Interviewer: The target is the ATP-dependent Clp protease adapter protein ClpS: MHNYTNLAMEKTRTKPAKSELKKPSRFQVLLLNDDYTTMEFVIQVLQQFFDKTEESAYAIMLKVHIDGEGVCGIYSFDVAQTKISQVINFSRQNEQPLMCVIRELDLT

The starting design is a 66-residue minibinder: QLTLEEQIARIAAKEADRLASSEDDWYAIAGPVDDPGDGTTYVAFFYFRREKDGWKLVEVTLRKLQ

Predicted structure:
């Protein structure tokens, strides 16, 4: 119902859809693997934006490389979006095509 | 140069193909899009829900980079 008809209006609204707030209060942020973003850049992102030690950042980078994605942290929805915006901006400035994922945290 | 709507449609189609093998029920992905009119860059958040005939894009939100 909300598919294509929302696209032209989103520039002026900037709010998430109500259905995403039904309620898990915590969300995982992940980095996605791609063939172009360097391993060194992934480590830098993890240290700078997700407060990882070098050792932890390396471990997460390996998960991204091997499994296709790696969990960077768990946040509220608004914080996750802010973190992702910062990462995407930084990646664009460094010409890295890194993309991010938000996934609901399964508390079980 | 693609309009914002065309950029969004291309990214959504590409991500729907990527999601074909996923076992999740809800998924969001984020990446940059550019407004060709004034060069403003947004982070676009694409929200997908899995339905029985495939993944559906249920919302896109844009967040202006600061």

Where do they meet?

Designer: Every structure and outcome here is computed rather than measured. In the binder's first strand, A28 and A30 form backbone hydrogen bonds with target I102 and C100. The binder's sheet also covers the target helix running from F77 to R92, while binder D24 and D34 form salt bridges with target R103 and R92.

Interviewer: Each round is compared with the best design so far, the reference. What does Y27W/E59L do?

Designer: Predicted affinity falls sharply. Binder Y27 rests against target V101, while E59, in the third strand, has no stable partner. The variant cannot be placed reliably, and this round alone cannot separate the replacements.

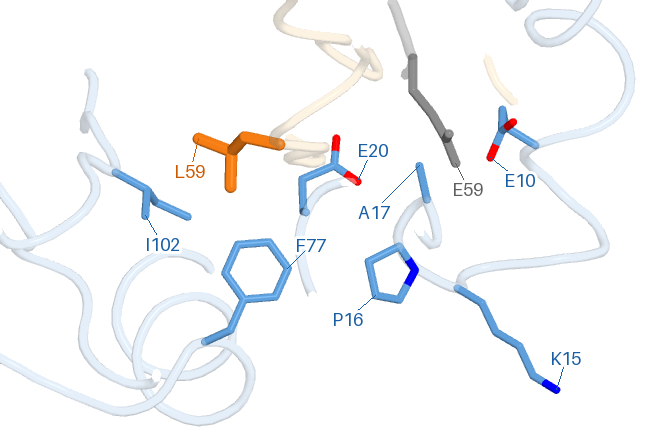
E59L is overlaid on the earlier pose, with the old side chain gray, the new one orange and target residues, including E10, K15 and F77, blue. These views use one predicted model apiece and draw its polar contacts as dashes; some don't hold up in repeat predictions, and the text doesn't count them.

Interviewer: And Y27W alone?

Designer: The modelled interaction gets weaker. The pose is again uncertain, but tryptophan may be too bulky beside target V101. The drop is smaller than before, suggesting that E59L added harm.

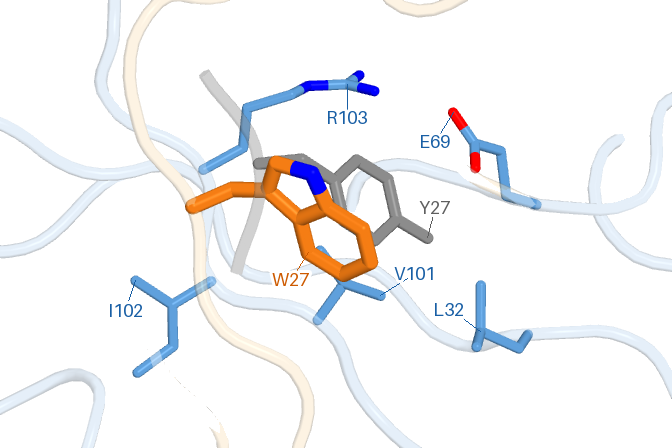
Y27W is shown with target L32, E69 and V101.

Interviewer: What about K56V/V58E?

Designer: Predicted affinity rises greatly, and this becomes the reference. In the third strand, position 56 stops grazing target N3, while E58 brushes target E10 and R13. The pose shifts, bringing binder E59 against that arginine. A more negative strand may suit it, though neither replacement is isolated.

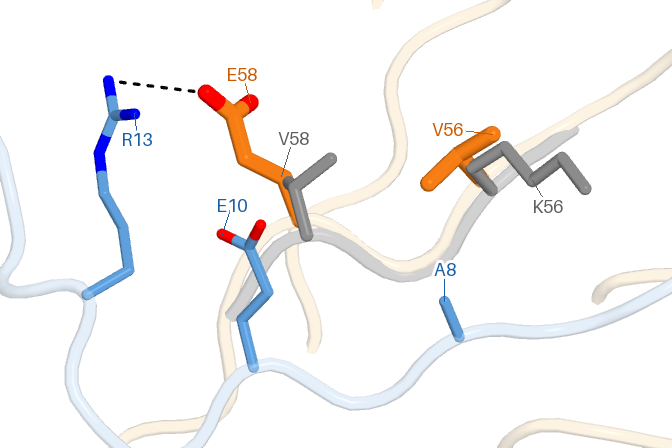
K56V/V58E appears with target A8, E10 and R13, the old binder overlaid on the new pose.

Interviewer: How does T41W fare?

Designer: The predicted effect is negative. Second-strand T41 lies against target R92, and tryptophan also reaches target N89. The binder shifts, and its L65 meets target S85. These added contacts do not explain the loss.

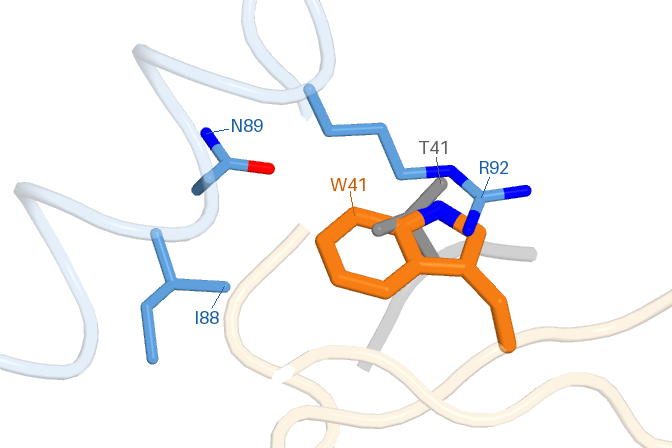
T41W is shown with target I88, N89 and R92.

Interviewer: What happens with A12G/D17S, in the binder's helix?

Designer: It is expected to be a much weaker binder. Neither original residue has a lasting target contact, and in the shifted pose G12 only grazes target Y4. Glycine may loosen the helix, but its share is unknown.

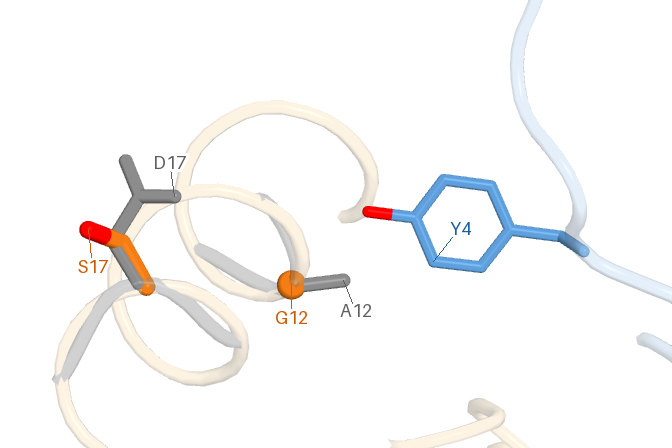
A12G/D17S appears with target Y4, the old binder overlaid on the new pose.

Interviewer: And A13W/A28W?

Designer: Predicted affinity falls steeply. Helical A13 has no regular partner, but A28 sits against target I102 and bonds to its backbone. No reliable pose emerges. Bulk at 28 could obstruct strand pairing, although either tryptophan may be responsible.

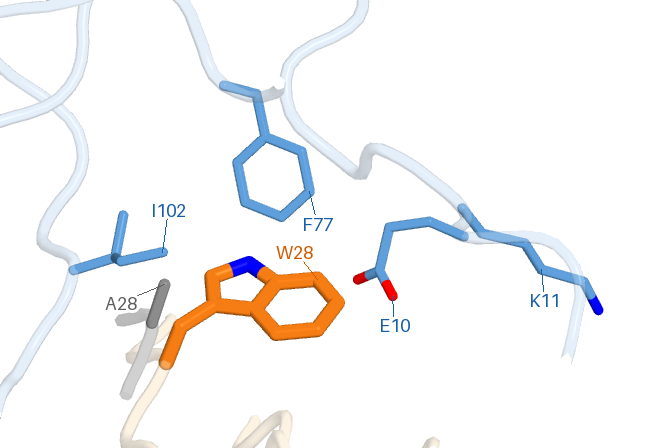
A28W is shown with target F77 and I102.

Interviewer: What does Y47V do?

Designer: The modelled interaction gets weaker. This second-strand tyrosine leans on target F77 and hydrogen-bonds to target Q81. Valine, shorter and without a hydroxyl, does neither. The pose also shifts, separating binder E59 from target R13.

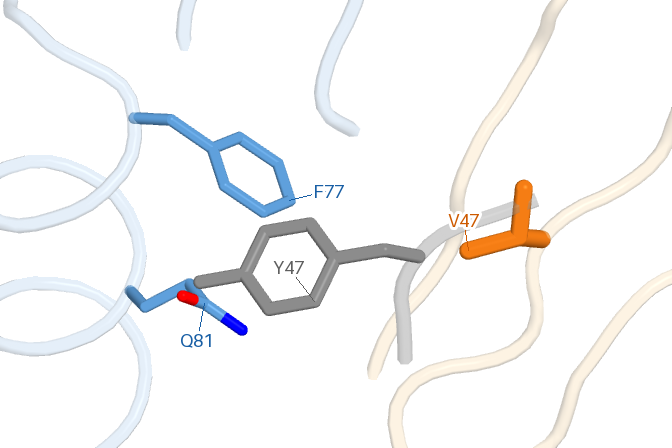
Y47V is shown with target F77 and Q81.

Interviewer: How about R18V?

Designer: The predicted effect is strongly negative. In the reference, R18 reaches from the binder's helix to lie against target L32 and form a salt bridge with target E69. Valine lacks both the reach and the charge, which may be why no dependable pose remains.

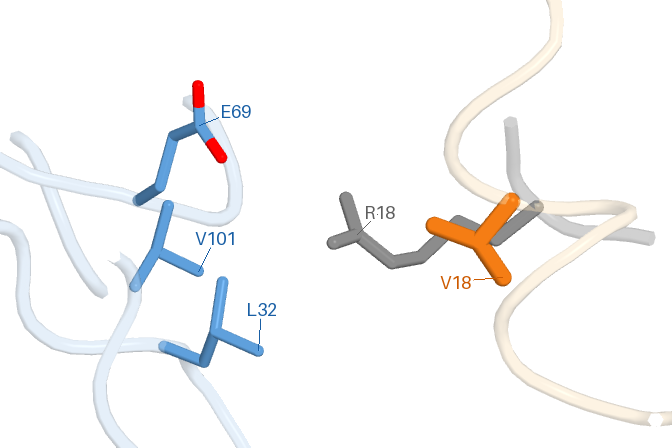
R18V is overlaid on the earlier pose with target L32, E69 and V101.

Interviewer: And W55I?

Designer: Predicted affinity falls a long way. Neither side chain at this third-strand position steadily engages the target, yet the pose shifts and binder W26 loses target F27, F77 and I102. W55 may support the fold that positions W26.

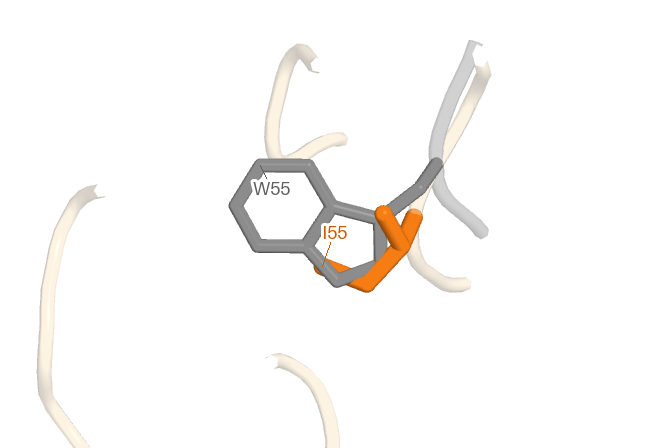
W55I is shown with no target residue close enough to draw.

Interviewer: What comes of Y47S?

Designer: The modelled interaction gets much weaker. Like valine, serine loses target F77 and Q81. As the pose shifts, binder E59 leaves target R13 and binder W26 gains target E104. A hydroxyl apparently cannot substitute for tyrosine without the ring's reach.

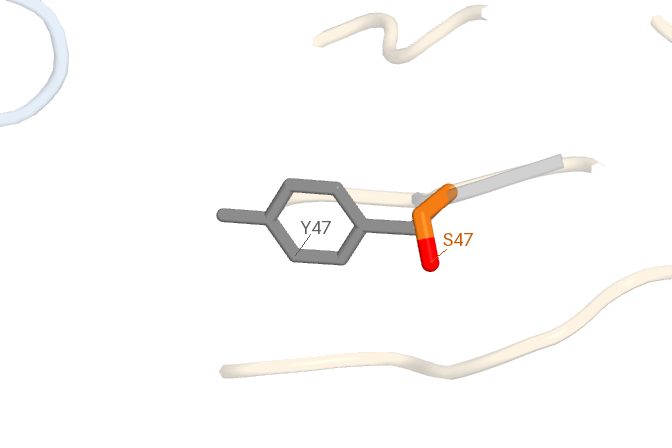
Y47S appears with the old binder overlaid on the new pose and no target residue close enough to draw.

Interviewer: What about I29T/F45Q?

Designer: This is expected to be a far weaker binder. First-strand I29 contacts target L32 and M99, and second-strand F45 contacts target Q81, I84 and I102. The variant has no trustworthy pose. Polar side chains probably suit this largely hydrophobic surface poorly, though their effects are not separated.

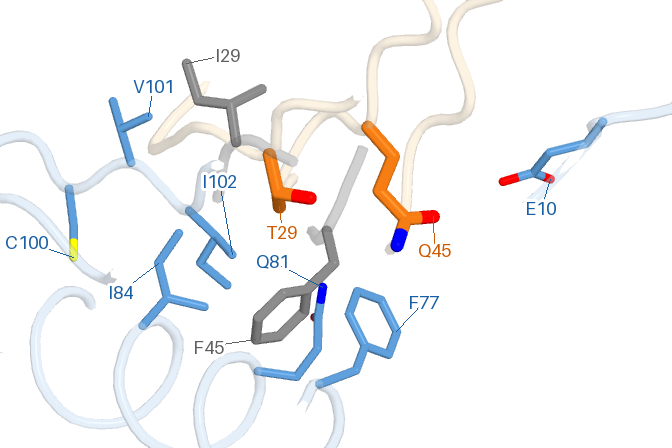
I29T/F45Q is shown with target Q81, I84, V101 and I102.

Interviewer: And Y27Q/E59D?

Designer: Predicted affinity rises, and both replacements are kept. Q27 still lies against target V101, while position 59 trades target R13 for a hydrogen bond to target T5. The shifted pose loosens binder I29 from target L32 and M99, and binder F45 from target I102. The new bond may compensate, but the gain belongs to the pair.

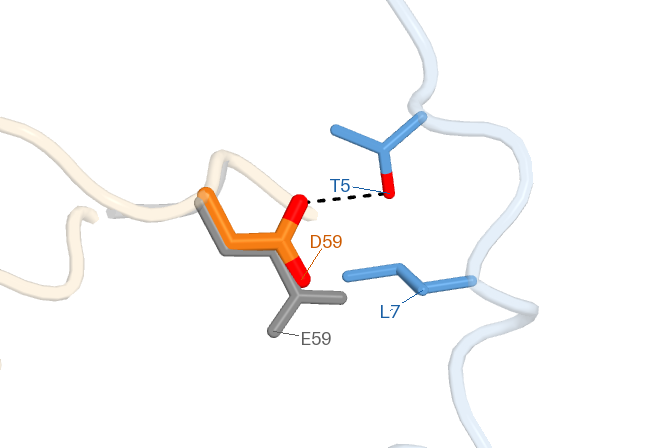
E59D appears with target T5 and L7, the old binder overlaid on the new pose.

Interviewer: How does I29A/T61S fare?

Designer: The predicted effect is heavily negative. In the reference, I29 only skims target L32 and M99 through V101, and third-strand T61 has no consistent partner. The variant's placement is uncertain. Removing two beta-branched side chains might destabilize the binder's sheet.

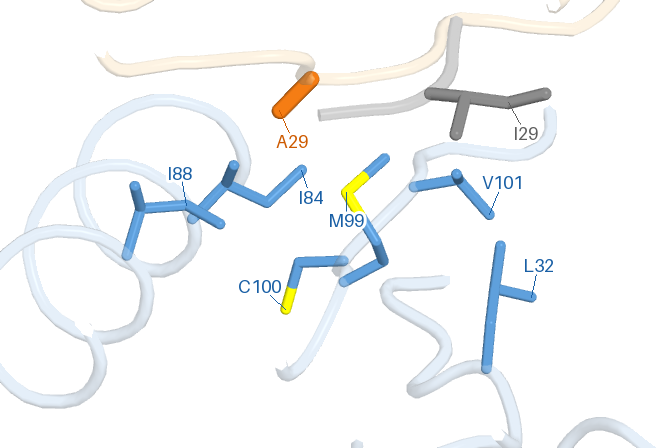
I29A is shown with target L32, M99, C100 and V101.

Interviewer: What does R63E do?

Designer: The modelled interaction gets stronger, giving a new reference. The pose shifts, and this third-strand position leaves target Q81 to hydrogen-bond with target S85. The serine hydroxyl is plausibly a good partner for a carboxylate.

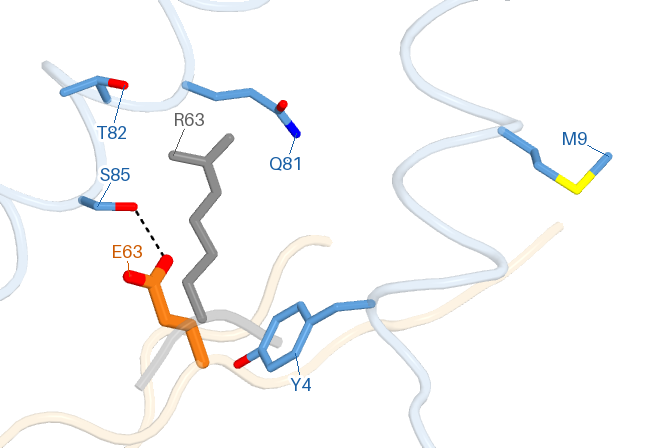
R63E is shown with target Q81, T82 and S85.

Interviewer: And D34E/E63T?

Designer: Predicted affinity falls sharply. The replacements alter both first-strand D34, which pairs with target R92, and E63, which bonds to target S85. Side-chain length may matter at either, but without a credible pose the cause stays open.

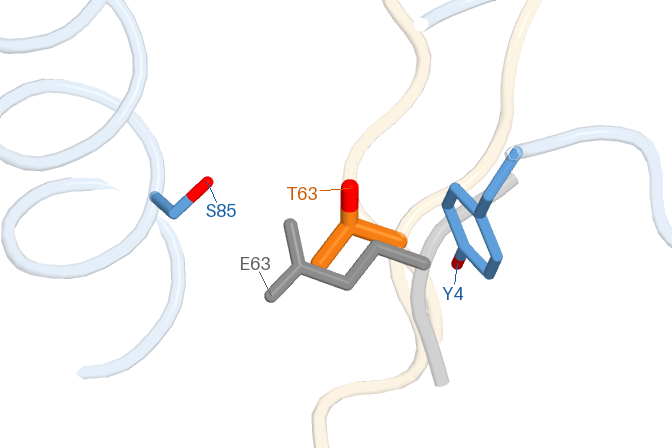
E63T is overlaid on the earlier pose with target Y4 and S85.

Interviewer: What about F45W?

Designer: The predicted effect is positive, and W45 joins the reference. It keeps target Q81 and I84 and regains target I102, although binder A28 loses its packing there. The larger ring seems to fill this hydrophobic patch better.

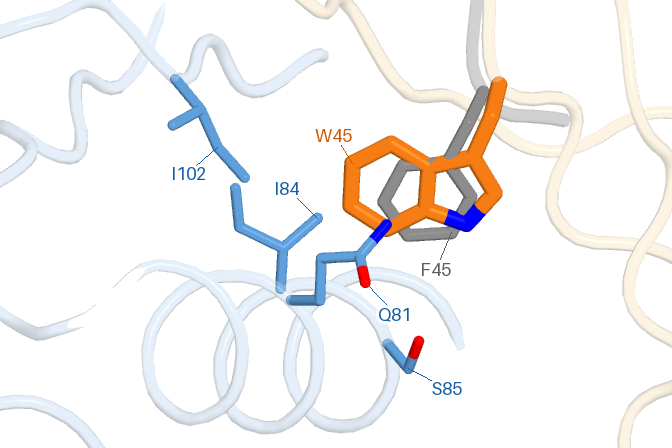
F45W is shown with target Q81, I84, S85 and I102.

Interviewer: And Q27V?

Designer: Predicted affinity is essentially unchanged, so Q27 stays. Glutamine rests on target V101, whereas valine only brushes V101 through R103. Binder D24 gains packing against target R103 while binder W26 loses target I102, perhaps an even trade.

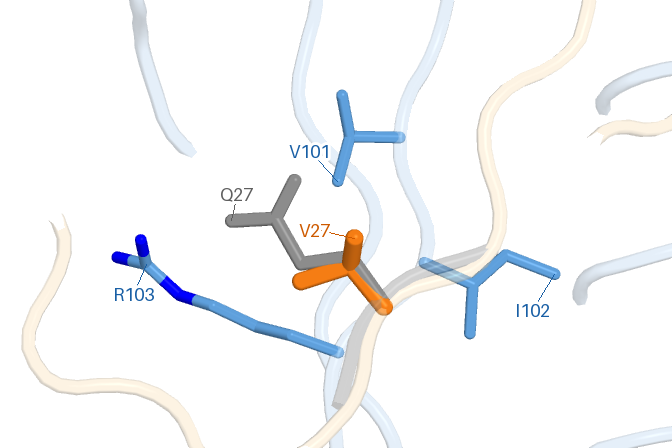
Q27V appears with target V101, I102 and R103, the old binder overlaid on the new pose.

Interviewer: What happens with R18Y/Q27H?

Designer: The modelled interaction gets far weaker. In a different pose, position 18 abandons target L32 and E69 for R103, and position 27 moves from target V101 to E104. Losing the salt bridge would fit the R18V result, but histidine may contribute.

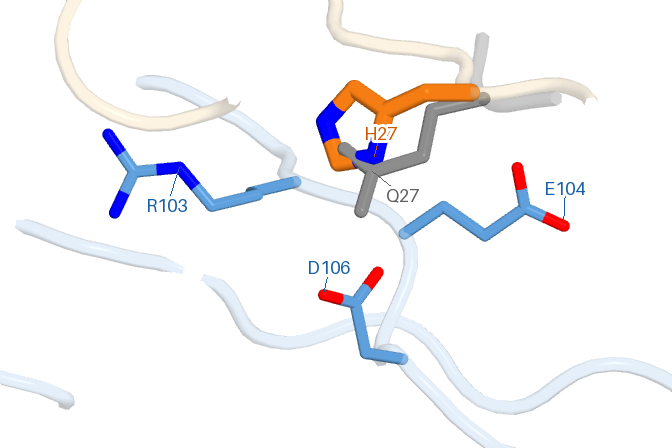
Q27H appears with target R103, E104 and D106, the old binder overlaid on the new pose.

Interviewer: And W26R/T41V?

Designer: It is expected to be a much weaker binder. First-strand W26 nestles among target F27, F77, I102 and R103, and arginine holds none of them. The binder sits differently, with V41 grazing target I88 instead of resting on R92. Losing the aromatic anchor is a plausible cause, though not isolated.

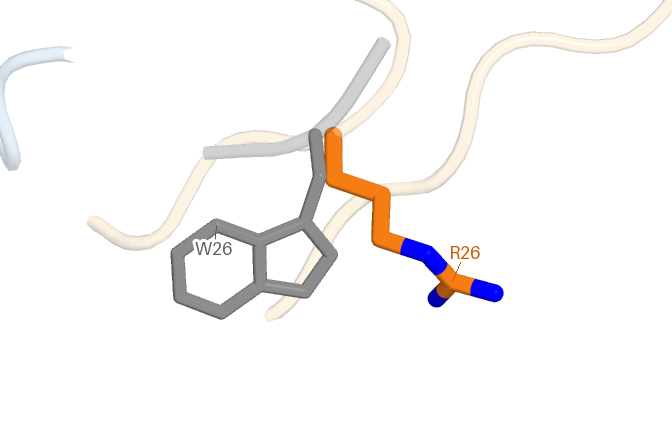
W26R appears with the old binder overlaid on the new pose and no target residue close enough to draw.

Interviewer: Which design comes out best?

Designer: The one carrying Y27Q/F45W/K56V/V58E/E59D/R63E. Its interface is confidently modelled, and its predicted affinity is far above the start's. Its sequence is: QLTLEEQIARIAAKEADRLASSEDDWQAIAGPVDDPGDGTTYVAWFYFRREKDGWVLEDVTLEKLQ

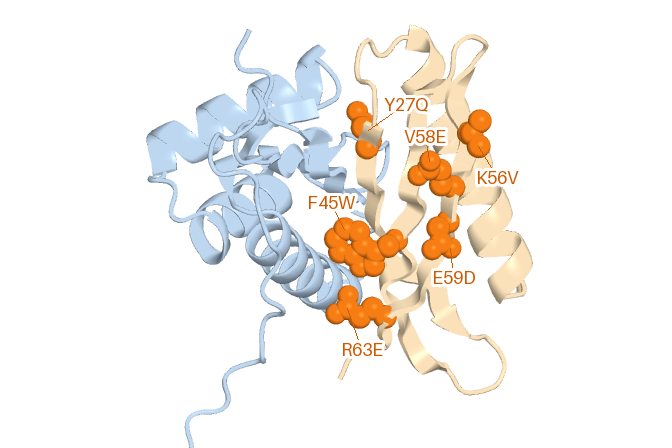
The final complex shows the target in pale blue and the binder in pale orange, with side chains that differ from the start as orange spheres.

Interviewer: What does this target want from a binder?

Designer: The predictions favor a strand paired with target C100 and I102 through binder A30 and A28, with aromatics alongside: W26 against target F27 and F77, W45 against target I84 and I102, and Y47 reaching target Q81. Around that core, they favor binder R18 opposite target E69, aspartates at 24 and 34 opposite target R103 and R92, and glutamate at 63 for target S85, within a more acidic third strand.

Binder position 27 accepts glutamine or valine. The predictions argue against tryptophan at 27 or 41, short side chains at 18 or 47 and, less certainly, paired replacements that strip hydrophobic bulk from the sheet. They also favor keeping binder W55, which seems to support the interface from outside it.